# Mutating a minibinder against a DUF4156 domain-containing protein

The target was a DUF4156 domain-containing protein from a Deltaproteobacteria bacterium.

Target sequence: MRRLVLFTMLACASVPAVAPDRLAAMHQAKDDEAMRTCTMLGRFVGSSTQPGEKGLTQARDEARAKVAATGATDFVYDSESVMPDVITVAANAYDCRGAEK

Starting binder: SSRERERIRRELEALQRRAHLDLIAVSKAGDPVDPLTRSLQDVLLRNISTIQEALEKVERGELVPGRRTIRRIDFEQLVLASPVLRVVLAALQ

Predicted complex (target, then binder):
Amino acid sequence: MRRLVLFTMLACASVPAVAPDRLAAMHQAKDDEAMRTCTMLGRFVGSSTQPGEKGLTQARDEARAKVAATGATDFVYDSESVMPDVITVAANAYDCRGAEK
Amino acid sequence: SSRERERIRRELEALQRRAHLDLIAVSKAGDPVDPLTRSLQDVLLRNISTIQEALEKVERGELVPGRRTIRRIDFEQLVLASPVLRVVLAALQ
């Protein structure tokens, strides 16, 4: 008797695994104005359902990991929003390798 | 009044929660390099910030007669003013 195991794509989209060295090597810029000459790669959102500082850290880490997965050299945290049951952090990713200054 | 302030606070928090969930959904489904995705994120982030300012005013008791009172309808107009946003969010279901 043949058994068809329906192993669907239950793999939810998750934070990409990023080498710790790449995370540490990314430069957090002061603001988006400093990145004017860089190429913007996109805006990435991290989130957490845990409250307080732990949740904020988790949201920041998720956003930063998503940025690092793009190969960005620099990033700026654009906003942080905290509610009792959800925290979101947005980060803007930049590639500054083409900016020779 | 205290009761009216509490009702307005609950409505603002519900609108803000909706905007957070929409932001997460748009960011998960949208192409991060697509200008449309970024435009939707910008609108949602501005809405979240506006609602937060309104919540702070409510907490300070600054619902002033003769000034525009923040209402659920006003925030629904801001969040749902874009037919494109509603289509994108519906497609995420």

All structures and changes in binding came from a computer model's assessment of predicted interfaces, not from measurement.

## Leu21Tyr and Leu78Asp

The first candidate, Leu21Tyr with Leu78Asp, was predicted to bind better than the starting binder. Neither leucine had made a consistent contact. The tyrosine, on helix 1, reached target Val86, while the aspartate on helix 3 stayed out of the interface. An aromatic ring against valine was the likelier source of the gain, although the mutations were not separated. Both entered the parent sequence.

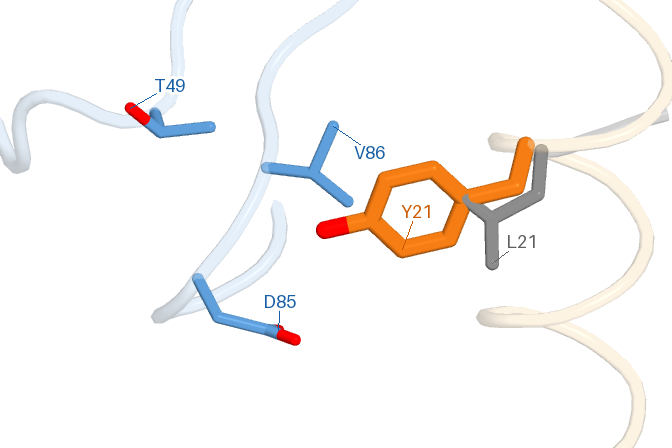
Leu21Tyr, with the old side chain gray, the new one orange, and target Thr49, Asp85 and Val86 blue. These views use one predicted model apiece and draw its polar contacts as dashes; the discussion ignores those that don't recur across predictions.

## His20Arg and Leu45Ile

Combining His20Arg with Leu45Ile made predicted binding far worse. His20, on helix 1, had hydrogen-bonded to target Ser81 and nestled among Met83, Val86 and Thr88; Leu45, on helix 2, had leaned on target Arg43. The candidate could not be placed reliably. A long, charged arginine may have fitted poorly in the histidine's niche, but either mutation could have contributed.

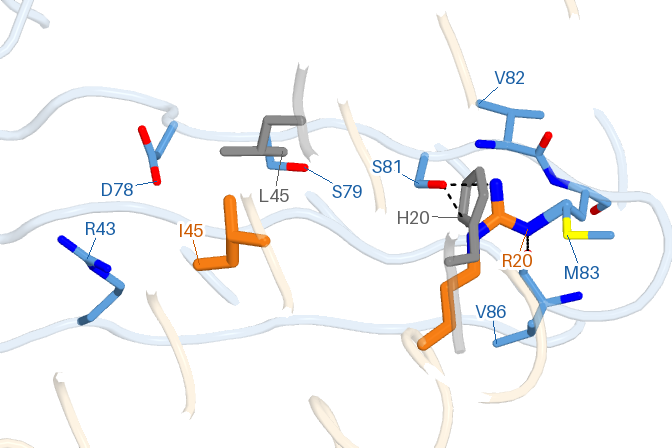
His20Arg and Leu45Ile, with target residues including Arg43, Ser81, Met83 and Val86.

## Tyr21Ser

With Tyr21Ser, the binder was predicted to bind far worse, and no trustworthy complex emerged. Serine was probably too small to cover target Val86 as the ring had. That seemed only a partial explanation, since the original leucine had also lacked this contact.

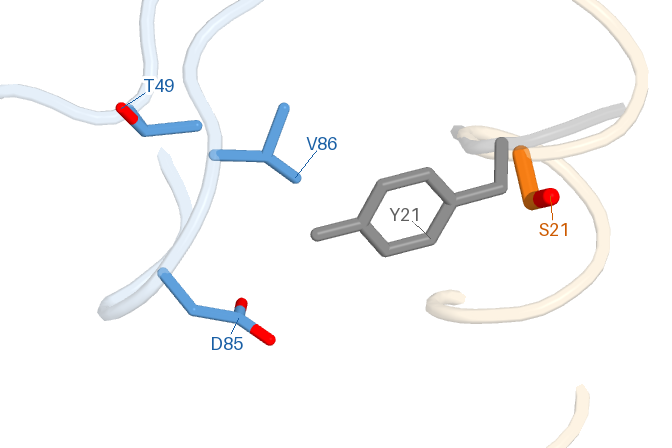
Tyr21Ser beside target Thr49, Asp85 and Val86.

## Tyr21Trp and Leu23Gln

The helix 1 pair Tyr21Trp and Leu23Gln was predicted to bind much worse. In the parent sequence, these positions rested on target Val86 and Val45, respectively; the candidate's placement was uncertain. Tryptophan may have been too bulky, or glutamine too polar for a valine neighbour.

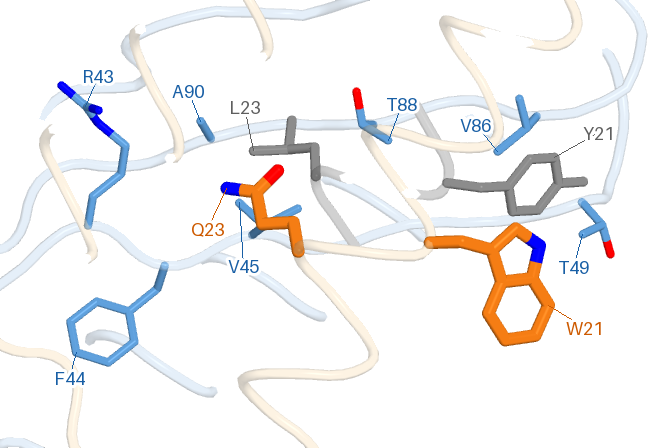
Tyr21Trp and Leu23Gln laid onto the parent's pose, near target Val45, Val86 and Thr88.

## Tyr21Arg and Leu23Phe

Predicted binding worsened with Tyr21Arg and Leu23Phe. Phenylalanine still met target Val45, but arginine gave up the Val86 contact. Binder His20, Pro32 and Gln41 gained hydrogen bonds, whereas Arg17 lost its salt bridge to target Asp85, and binder Ile24 and Leu45 lost some packing. The losses apparently outweighed the gains.

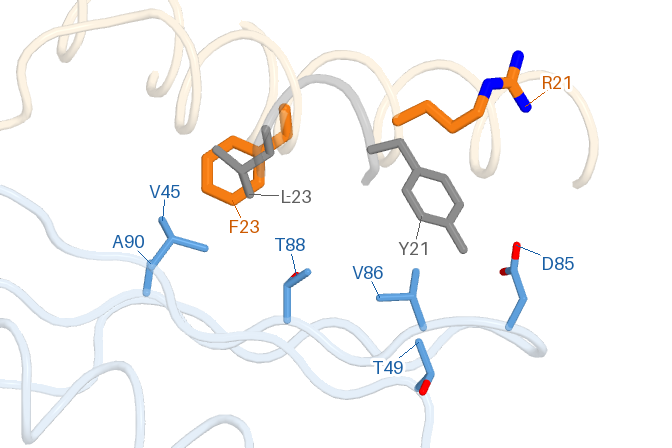
Tyr21Arg and Leu23Phe near target Val45, Asp85 and Val86.

## Asp42His

The Asp42His candidate was predicted to bind worse. Asp42, on helix 2, had formed a salt bridge with target Arg43, which histidine only grazed. A mostly neutral ring presumably could not replace a carboxylate opposite that positive charge.

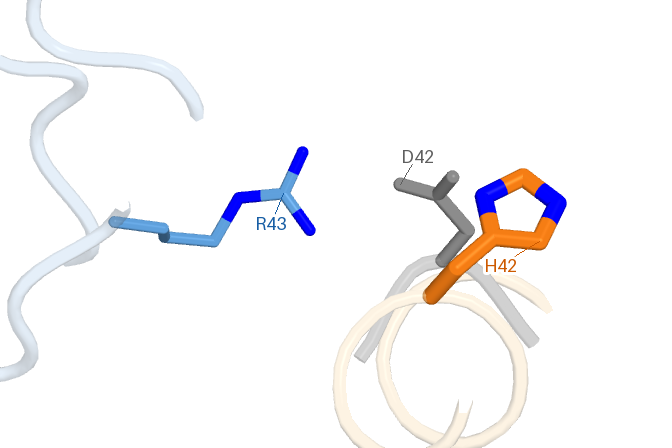
Asp42His and target Arg43.

## Gln41Asn

Gln41Asn, on helix 2, caused a large drop in predicted binding. The glutamine had lain against target Arg43 and hydrogen-bonded to its backbone. Asparagine offers the same amide on a chain one carbon shorter, so reach was the likely problem, though there was no dependable structure to confirm it.

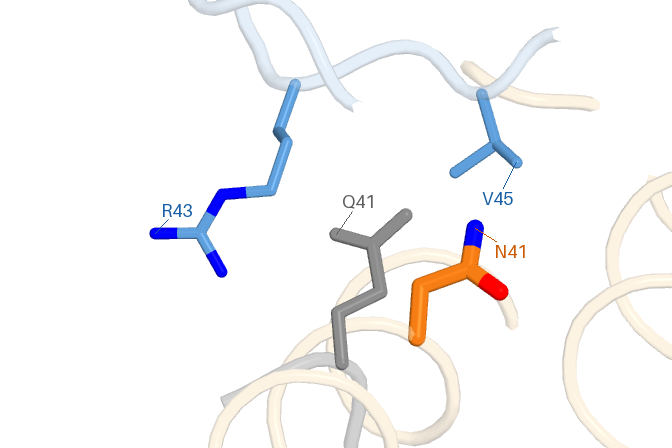
Gln41Asn beside target Arg43 and Val45.

## Arg17Gln and Leu23Ile

A candidate carrying Arg17Gln and Leu23Ile was predicted to bind far worse, with no well-defined binding mode. On helix 1, Arg17 had packed against target Met83 and paired with Asp85, while Leu23 had covered target Val45. Removing the charge or moving the side chain's branch point could each have hurt.

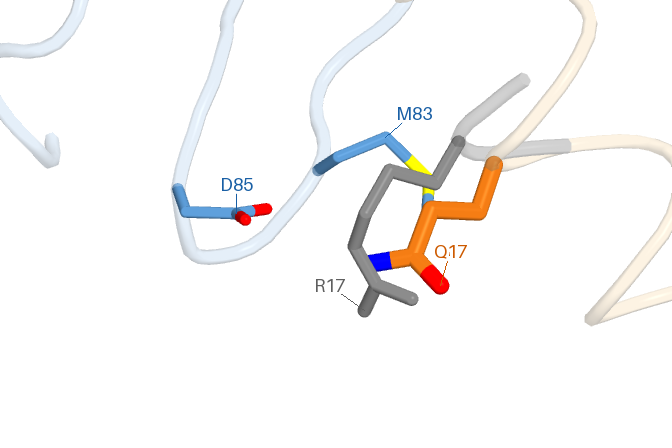
Arg17Gln with target Met83 and Asp85.

## Lys28Glu and Gln77Glu

Together, Lys28Glu and Gln77Glu improved predicted binding, and both were carried forward. Lys28, on helix 1, had no stable partner, but glutamate formed a salt bridge with target Lys66, despite lying near the negatively charged Glu62. Position 77, on helix 3, made no lasting contact before or after. The new bridge was the plausible cause, though it was not tested alone.

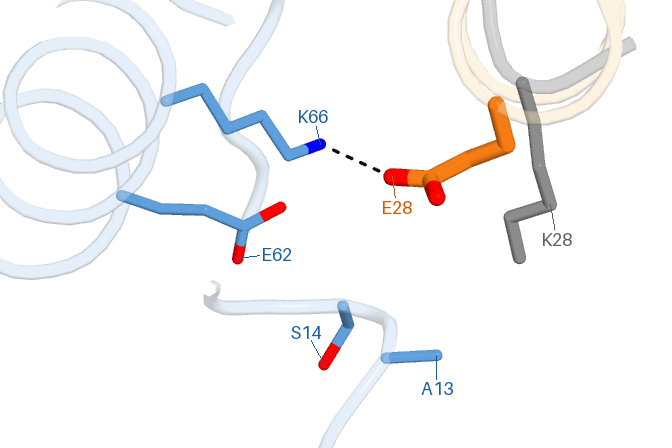
Lys28Glu near target Glu62 and Lys66.

## Gln41Ser

The binder was predicted to bind much worse after Gln41Ser, and its position on the target became uncertain. Serine can hydrogen-bond, but like asparagine it was probably too short to reach the backbone of target Arg43.

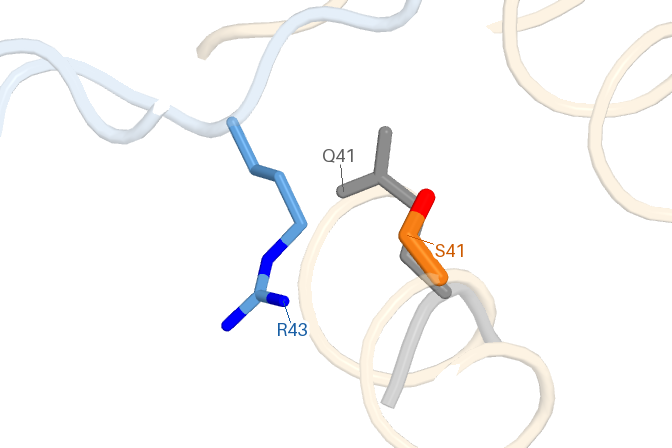
Gln41Ser and target Arg43.

## Tyr21Asp

Tyr21Asp weakened predicted binding sharply. The contact with target Val86 disappeared, as did the packing of binder Arg17 against target Asp85 and binder Ile24 against target Ser47. A short, charged side chain seemed a poor substitute for a ring on this nonpolar patch.

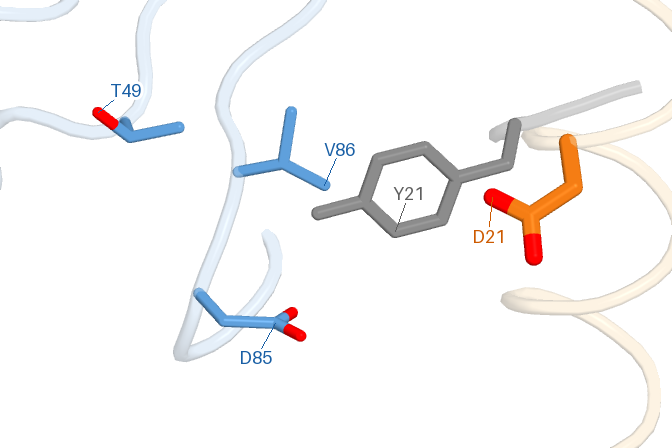
Tyr21Asp near target Thr49, Asp85 and Val86.

## Leu45Ile

On its own, Leu45Ile was predicted to bind better, and it joined the parent sequence. Leucine had touched target Arg43 and Ala90, while isoleucine kept only Arg43, so the contacts did not explain the gain. The result did point to His20Arg as the trouble in the earlier pair, although the parent had since changed.

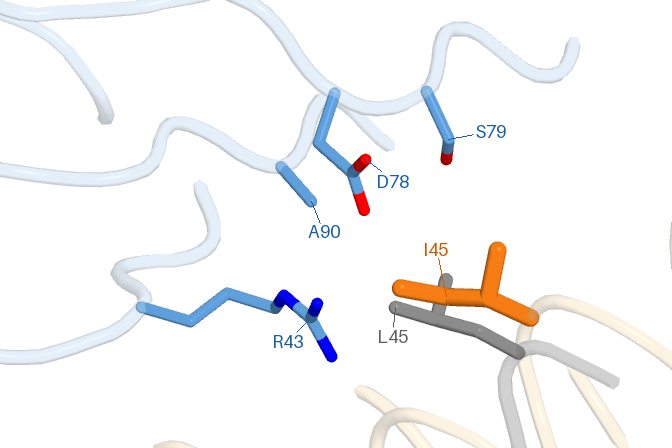
Leu45Ile among target Arg43, Asp78, Ser79 and Ala90.

## Arg17Thr

The Arg17Thr candidate was predicted to bind far worse. Arginine had laid its long side chain against target Met83 and Asp85 and formed a salt bridge with the latter. Threonine merely brushed Met83, suggesting that this position needed length, positive charge or both.

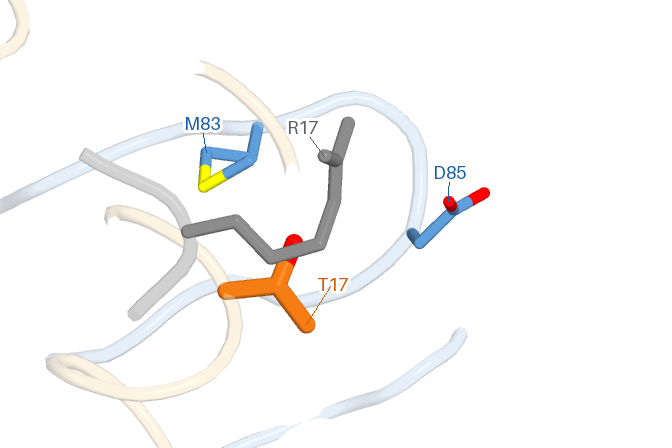
Arg17Thr beside target Met83 and Asp85.

## Gln41Asp

Predicted binding fell steeply with Gln41Asp. Aspartate lost the hydrogen bond to the target backbone and only skimmed Arg43 and Val45, while binder Arg38 came away from target Met40. Even a negative charge near Arg43 apparently could not compensate for a shorter side chain.

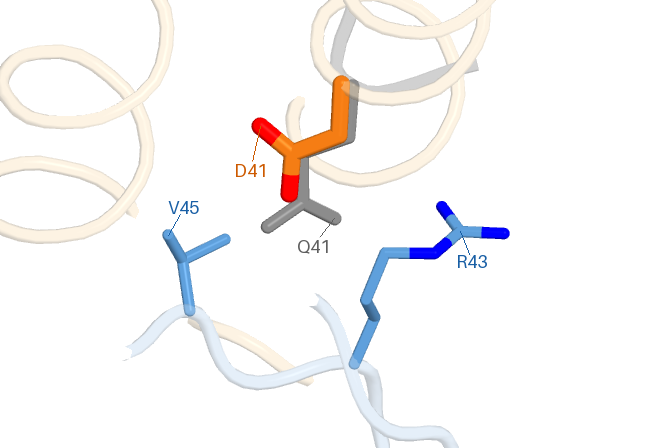
Gln41Asp with target Arg43 and Val45.

## Ile24Gly

Ile24Gly gave a candidate predicted to bind much worse, without a convincing docked arrangement. The isoleucine had filled the space against target Ser47 and Thr88. Glycine left no side chain to do so, and its flexibility may also have loosened helix 1.

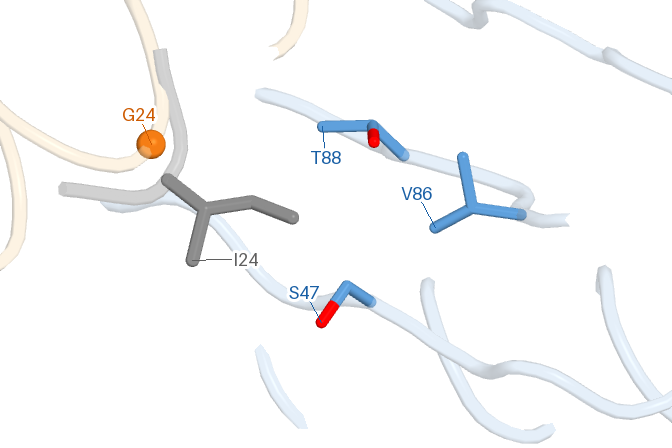
Ile24Gly opposite target Ser47, Val86 and Thr88.

## Glu13Ser and Arg38Leu

With Glu13Ser and Arg38Leu, the binder was predicted to bind better, and both mutations were kept. On helix 1, serine retained little of the glutamate's contact with target Met83. On helix 2, Arg38 had touched target Met40 but sat near the like-charged Arg43. Leucine instead packed against Arg43 and hydrogen-bonded to it through its own backbone.

In the binder's loop, Pro32 gained a backbone-to-backbone hydrogen bond with target Arg43, and Val33 reached target Leu41. Binder His20 gained a hydrogen bond to target Thr88, while Ile45 lost its contact with target Arg43. Relief of charge repulsion may have let the loop settle closer, but neither mutation was tested separately.

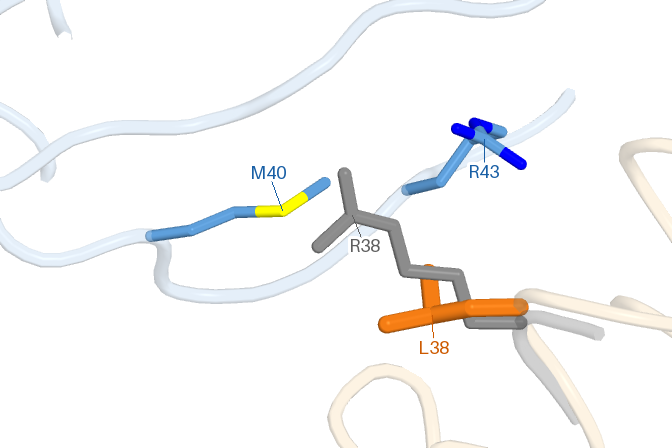
Arg38Leu with target Met40 and Arg43.

## Ser27Thr and Gln52Arg

The pairing of Ser27Thr with Gln52Arg was predicted to bind worse. Threonine, on helix 1, kept target Val45 and added Phe44; arginine, on helix 2, lost the glutamine's faint contact with target Val82. Binder His20 switched its hydrogen bond from target Thr88 to Ser81. Target Arg43 regained contact with binder Ile45 but lost the Pro32 backbone bond and the Leu38 packing, which perhaps cost more than was gained.

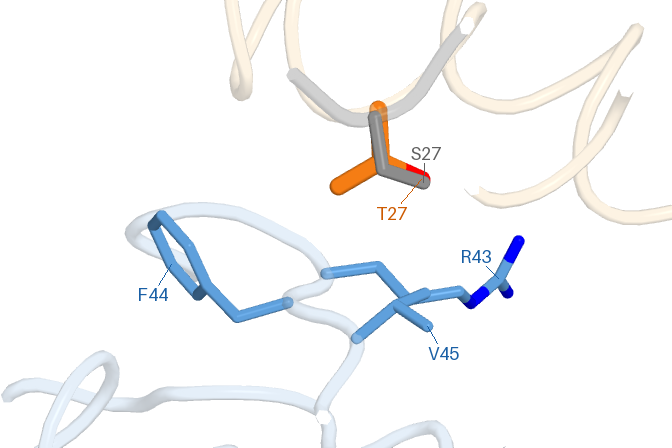
Ser27Thr near target Arg43, Phe44 and Val45.

## Ala14Asp and Leu89Arg

Ala14Asp and Leu89Arg left predicted binding essentially unchanged and were not kept. These positions, on helices 1 and 3, did not engage the target before or after, consistent with the neutral result.

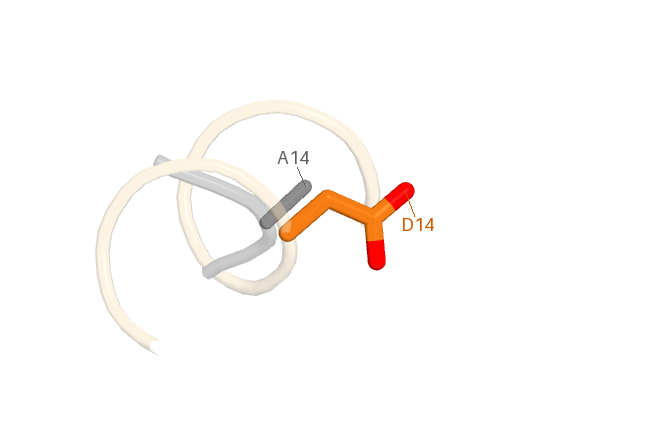
Ala14Asp, with no target residue close enough to draw.

## Glu28Arg and Gln41Asn

The candidate with Glu28Arg and Gln41Asn was predicted to bind far worse. Arg28 lost the salt bridge to target Lys66, and Asn41 lost the hydrogen bond to target Arg43, leaving each with only glancing contacts. The binder shifted, breaking the hydrogen bonds from its Pro32 and Leu38 to Arg43 and moving its Val33 from target Leu41 to Phe44. New contacts with target Ser81 and Thr88 evidently did not compensate. Gln41Asn had already been damaging alone, so the cost of Glu28Arg remained unclear.

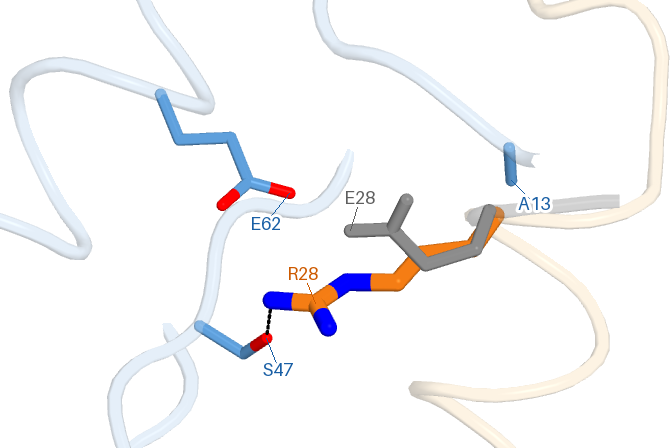
Glu28Arg near target Ala13, Ser47 and Glu62, with the old binder laid onto the new pose.

## The final design

The best design carried Glu13Ser, Leu21Tyr, Lys28Glu, Arg38Leu, Leu45Ile, Gln77Glu and Leu78Asp. It was predicted to bind far better than the starting binder, with a confidently modelled interface.

Final sequence: SSRERERIRRELSALQRRAHYDLIAVSEAGDPVDPLTLSLQDVLIRNISTIQEALEKVERGELVPGRRTIRRIDFEEDVLASPVLRVVLAALQ

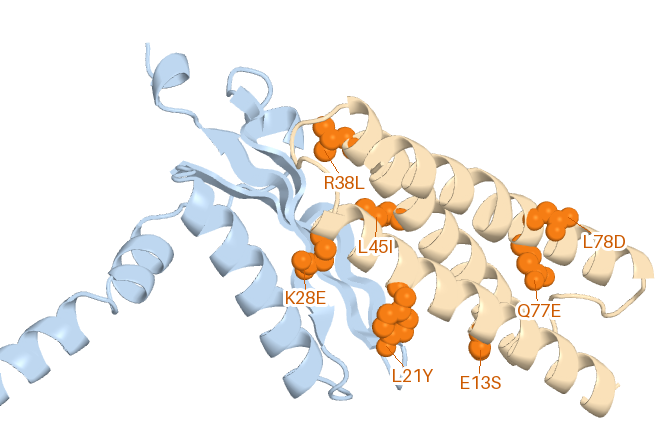
The final complex, with the target pale blue, the binder pale orange, and side chains that differ from the start as orange spheres.

## What the predictions favored

On helix 1, the predictions favored side chains that covered the target's strands: Arg17 against target Met83 and Asp85, His20 among target Ser81, Met83, Val86 and Thr88, and Tyr21 on target Val86. Aliphatic Leu23 covered target Val45, and Ile24 met target Ser47 and Thr88. An acid at position 28 appeared to suit target Lys66.

Helix 2 and the preceding loop centred on target Arg43. The favored arrangement had Gln41 long enough to reach its backbone, Asp42 to balance its charge, Pro32 bonded backbone to backbone, and nonpolar Leu38 alongside. Isoleucine was preferred to leucine at binder position 45, for no evident structural reason.

The clearest things to avoid were shorter side chains at binder positions 17, 21, 24 and 41, and loss of the negative charge at 42. Paired mutations also argued, less firmly, against replacing His20 or Leu23, or placing positive charge at 28 or 38.